Editing a minibinder against a Mycobacteriaceae monooxygenase

Target, a monooxygenase from Mycobacteriaceae (possibly one domain of it): MSIHADRAATVGVVLMKSEEAQAVVEYCRDCDPSITVTDCGTYFLLQSTGDIRIPLPEVAEYLGKPLGLSRFLVVMSTYYGRVQTTDDEFVVTPEVTQFEGVQGAPAR

Starting binder, 63 residues: SNPKELLYVVEQMNKAMSPEKLSKEERERLIKYLEEQREKYKDEYPNFAESIAYRIEILKAAQ

The site on the target combined a helical patch (L69, S70, L73, V74), the loop residue M76, and strand residues including S77, T78 and Y79. The starting binder met it with helix 1, helix 3 and a loop. Structures and changes in binding all came from computer prediction, and nothing was measured at the bench. Each design was compared with the reference, the best one so far, beginning with the starting binder.

The first edit was N14W, in binder helix 1. The asparagine had hydrogen-bonded to target T78 and the backbone of Y79, and also rested against Y79. The design came out far behind in the prediction. It could not be placed reliably on the target, probably because the bulky indole could not reproduce the bonds of a small amide.

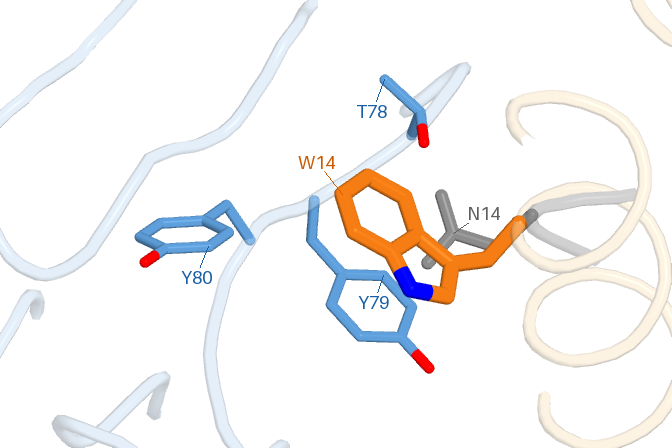
N14W beside target T78 and Y79, with the old side chain gray, the new one orange and target residues blue. These views use one predicted model apiece and draw its polar contacts as dashes; the description keeps to bonds found in a majority of the models.

L6Y changed a helix 1 leucine that lay against target S70, L73 and V74. This was a much poorer predicted binder, and its position on the target was uncertain. A long, rigid ring with a polar tip may not have fitted the space that leucine filled.

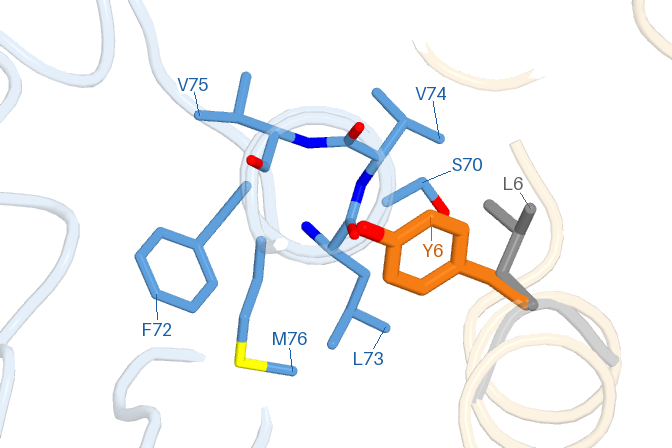
L6Y laid onto the reference pose, near target S70, L73 and V74.

M13K replaced a helix 1 methionine that only grazed target S77. The design came out ahead in the prediction and became the reference. The lysine made just light contact with target M76 and S77, but its positively charged tip plausibly suited the backbone carbonyls there better than methionine's nonpolar end.

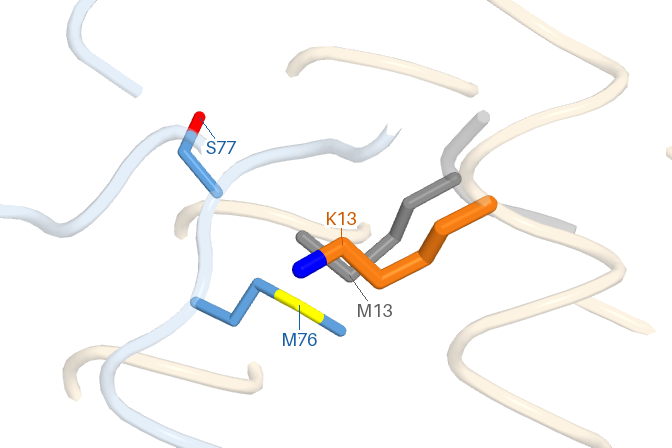
M13K near target M76 and S77.

K13Q exchanged that lysine, with its light contact to target M76 and S77, for glutamine. The result was a poorer predicted binder. Glutamine brushed only S77, suggesting that a polar group needed lysine's reach or charge to serve as well here.

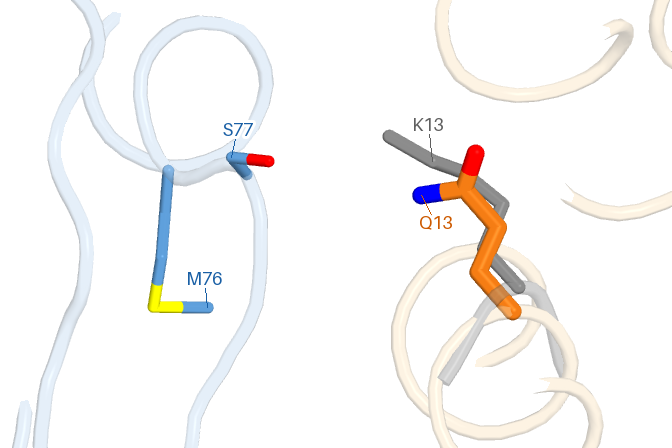
K13Q near target M76 and S77.

In binder helix 3, S51N altered a serine that had only marginal contact with target R108. This design was a better predicted binder, so the reference now carried M13K/S51N. The asparagine lightly touched target M16 and S77, and binder K13 gained a hydrogen bond to the S77 backbone. The longer side chain may have helped seat the binder against this strand.

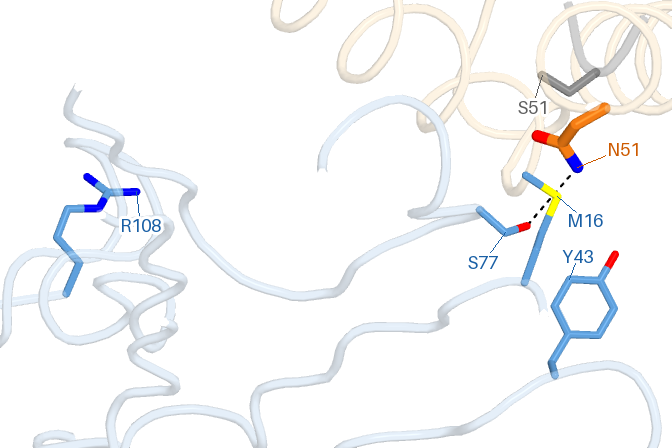
S51N among target M16, S77 and R108.

L6N put a small amide in place of the binder leucine, which in this reference sat against target S70 and V74. The prediction left it far behind, with no dependable binding arrangement. Asparagine probably covered the nonpolar V74 poorly, and burying an amide is costly unless it finds hydrogen-bond partners.

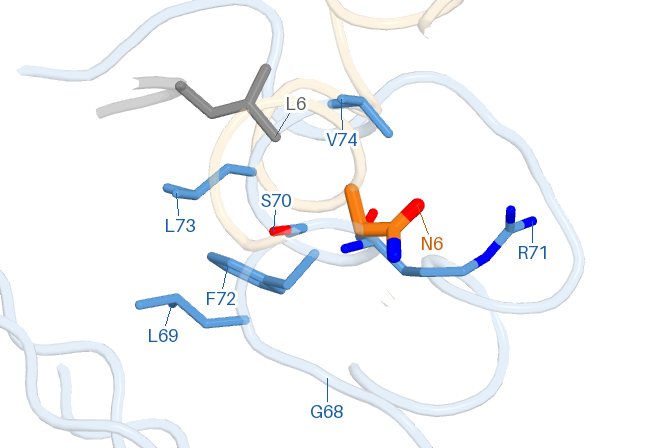
L6N laid onto the reference pose, near target S70 and V74.

Y45T shortened a tyrosine in a binder loop, whose side chain had leaned on target V74. The design was a far poorer predicted binder. The model settled on no trustworthy complex, and threonine was likely too short to cover the valine from this loop.

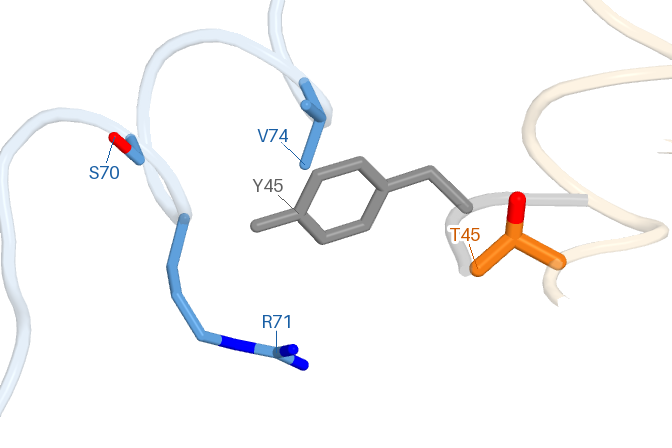
Y45T laid onto the reference pose, near target S70, R71 and V74.

F48Q replaced a helix 3 phenylalanine that also pressed against target V74. In the prediction it fell far behind, and the docking became uncertain. Trading a flat hydrocarbon ring for a flexible polar chain presumably removed part of the nonpolar enclosure around the valine.

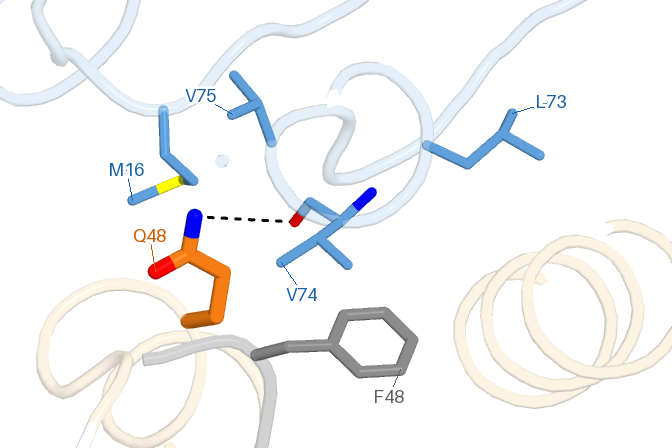
F48Q near target L73 and V74.

F48L swapped the same ring, and its contact with target V74, for leucine. This was a poorer predicted binder, though the drop was smaller than with glutamine. Leucine only skimmed V74, and binder L6 lost its own contact with that residue. Nonpolar character seemed to help, but phenylalanine's size and shape apparently mattered too.

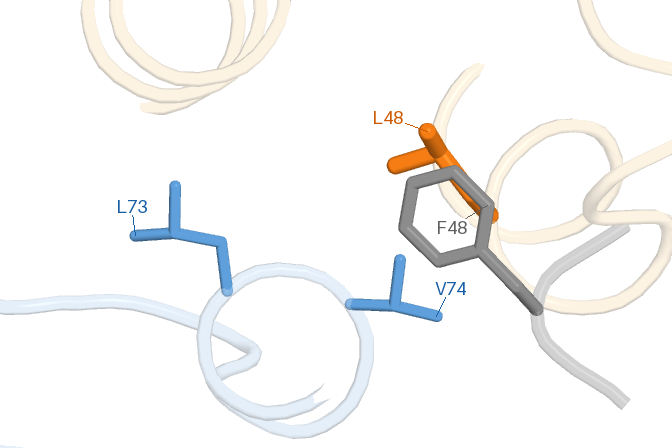
F48L near target L73 and V74.

K13E reversed the charge of the binder lysine, by now hydrogen-bonded to the backbone of target S77. The design came out well behind in the prediction. Glutamate kept no consistent contact with the target, and binder N14 lost its bond to the backbone of target Y79. A carboxylate cannot donate a hydrogen bond to a carbonyl, and its failure here may have unsettled the neighboring position.

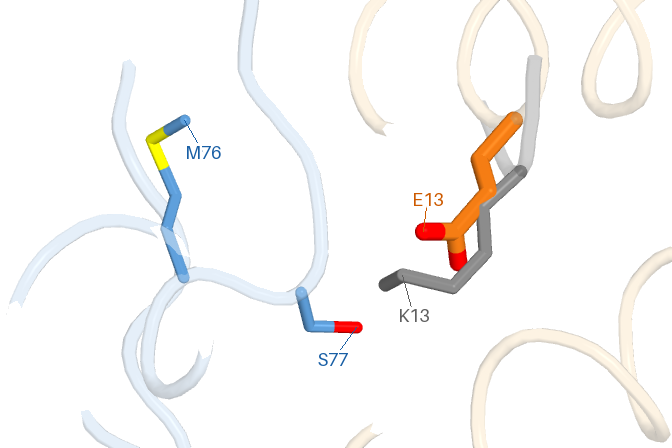
K13E near target M76 and S77.

N2K, at the beginning of binder helix 1, changed an asparagine that just brushed target S70. It came out behind in the prediction. Lysine brushed S70 in much the same way, so the contacts did not explain the loss. Asparagine often caps the start of a helix, and the cost may have lain within the binder.

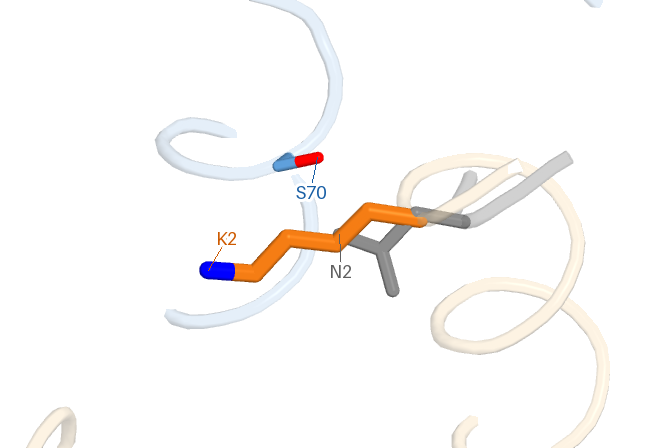
N2K near target S70.

R55H replaced a helix 3 arginine that hydrogen-bonded to the backbone of target S77. This design was a much better predicted binder, making M13K/S51N/R55H the reference. Histidine kept the backbone bond. Elsewhere, binder L7 gained contact with target T85, binder K13 added a bond to the backbone of target M76, and binder N51 settled against target S77. Making the bond with a shorter, less flexible side chain may have let the whole binder sit more snugly.

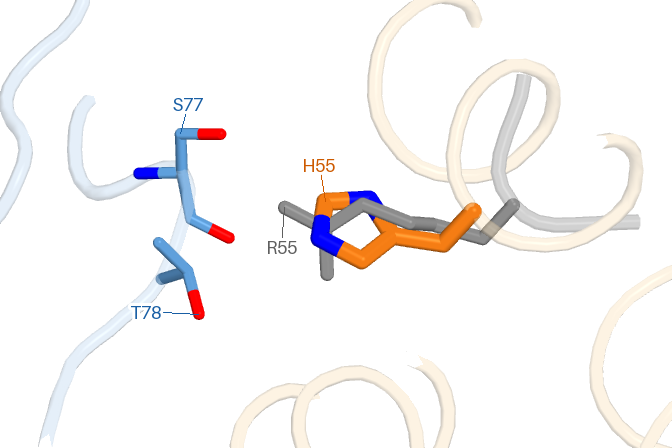
R55H near target S77 and T78.

K13A cut back the binder lysine, which now bonded to the backbones of target M76 and S77. The prediction put this design far behind. Alanine had no lasting contact with the target. Binder N51 picked up a bond to the backbone of target S77, but that evidently did not make up for the missing amine.

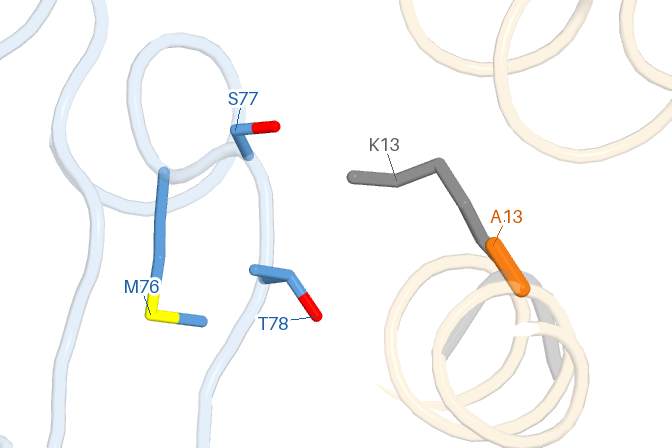
K13A near target M76, S77 and T78.

N14Y placed tyrosine at the binder position where asparagine bonded to target T78 and the Y79 backbone. It proved a much poorer predicted binder. The ring lay against target Y79 and Y80, and binder L6 and V10 gained contact with target L73. However, the asparagine's bonds were gone, as was the bond from binder H55 to target S77. The added packing seemed a poor exchange for well-placed hydrogen bonds.

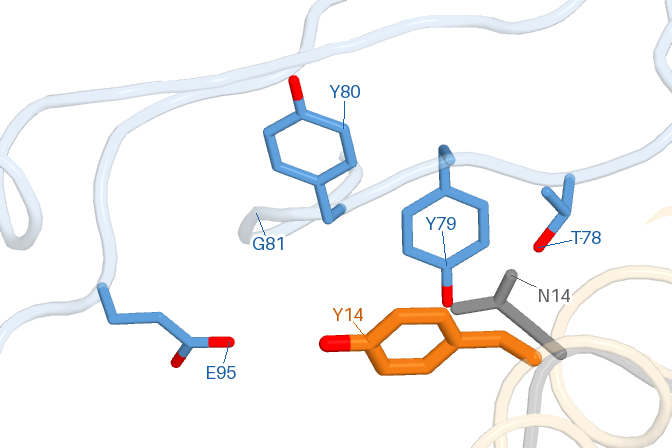
N14Y near target T78, Y79 and Y80.

K13N substituted asparagine for the binder lysine that reached the backbones of target M76 and S77. This design finished far behind in the prediction, without a reliable placement on the target. Asparagine can donate hydrogen bonds, but it is short and neutral. Together with the other residues tried here, it suggested that both length and positive charge mattered.

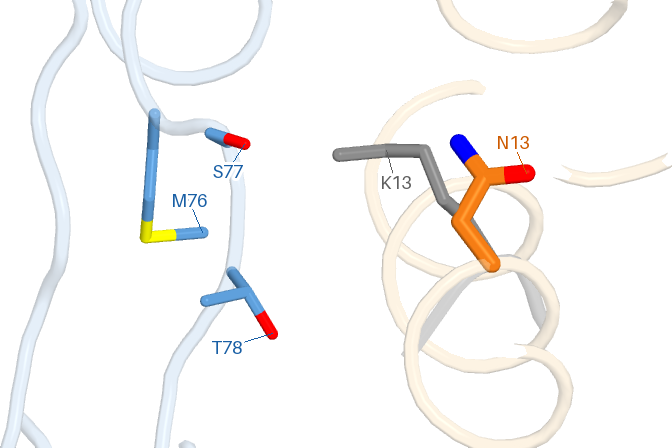
K13N near target M76, S77 and T78.

H55D exchanged the binder histidine, bonded to the backbone of target S77, for aspartate. The design was a poorer predicted binder. Aspartate held no persistent contact, and binder K13 lost its bond to target M76. Shortness alone was therefore not enough at position 55, which probably needed a hydrogen-bond donor, as both arginine and histidine are.

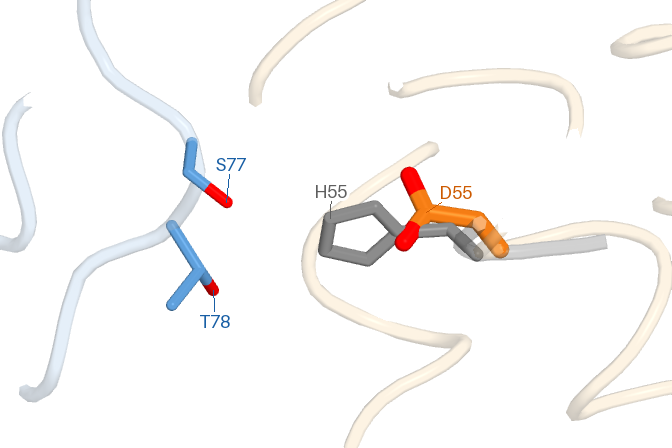
H55D near target S77 and T78.

Y45L put leucine in the binder loop where tyrosine rested on target V74. It came out behind in the prediction, by a smaller margin than threonine had against an earlier reference. Leucine made only glancing contact with V74, so the aromatic ring likely offered reach and surface that neither smaller residue could match.

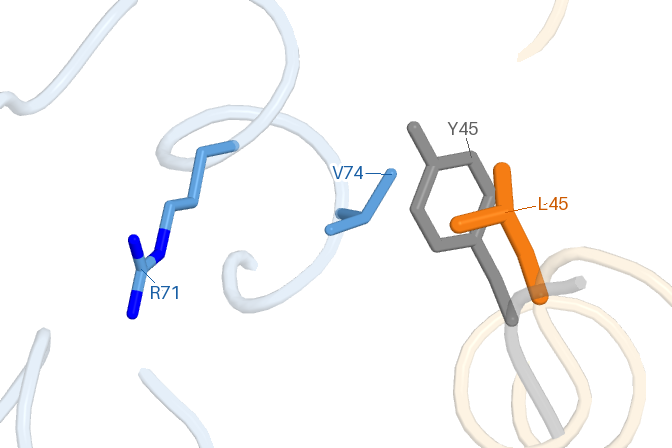
Y45L near target R71 and V74.

F48Y added a hydroxyl to the binder phenylalanine lying against target V74. The outcome was a far poorer predicted binder. The ring still met V74, and binder L6 gained contact with target L73, but binder H55 lost its bond to the backbone of target S77. The hydroxyl may have lacked room or a polar partner, shifting helix 3 enough to break that bond.

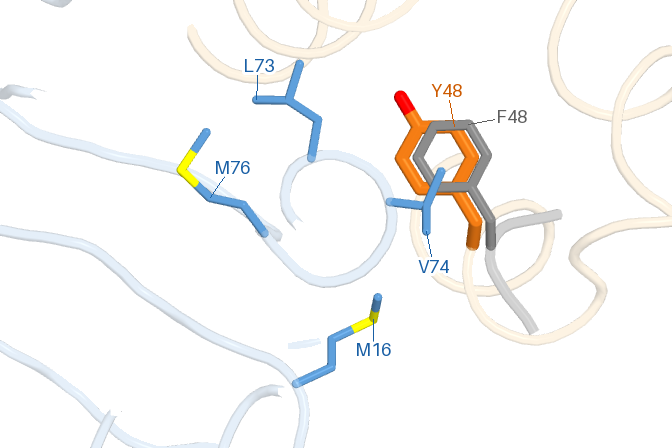
F48Y near target M16, L73, V74 and M76.

The best design overall was M13K/S51N/R55H. It came out far ahead of the starting binder in the prediction, and its interface was modelled with confidence.

Final binder: SNPKELLYVVEQKNKAMSPEKLSKEERERLIKYLEEQREKYKDEYPNFAENIAYHIEILKAAQ

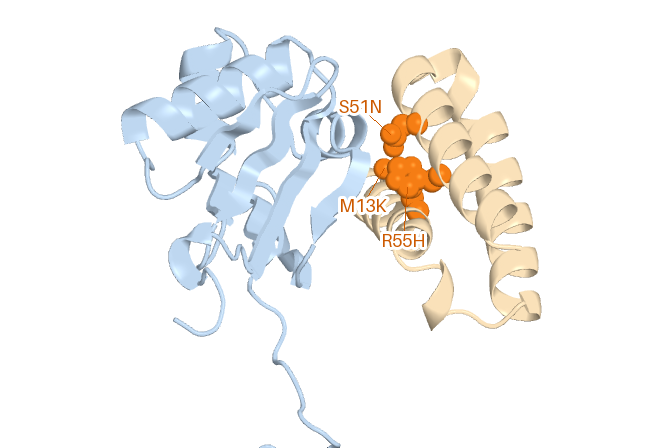
The final complex, with the target pale blue, the binder pale orange and the side chains that differ from the start as orange spheres.

On the target's helical patch, the predictions favored a closely fitted nonpolar cover. Binder L6, Y45 and F48 gathered around target V74, and the preferred residues were leucine at 6, tyrosine at 45 and phenylalanine at 48. Binder P3 met target L69, binder L7 met target L73 and T85, and binder V10 met target Y79, although these positions were never varied.

Along target M76 to Y79, the predictions favored polar side chains of the right length, bonding largely to the backbone. That meant a long, positive lysine at binder position 13, a compact asparagine at 14, and histidine in preference to arginine at 55. Asparagine at 51 completed the set, lying against target M16 and S77 and hydrogen-bonding to S77.

The predictions argued against acidic residues at binder positions 13 and 55, shorter or neutral residues at 13, large rings at 6 and 14, and lysine at 2. They also disfavored smaller or more polar replacements around target V74, down to a single added hydroxyl at binder position 48. Extra packing was not enough to rescue the designs that gave up backbone hydrogen bonds to the target's strand.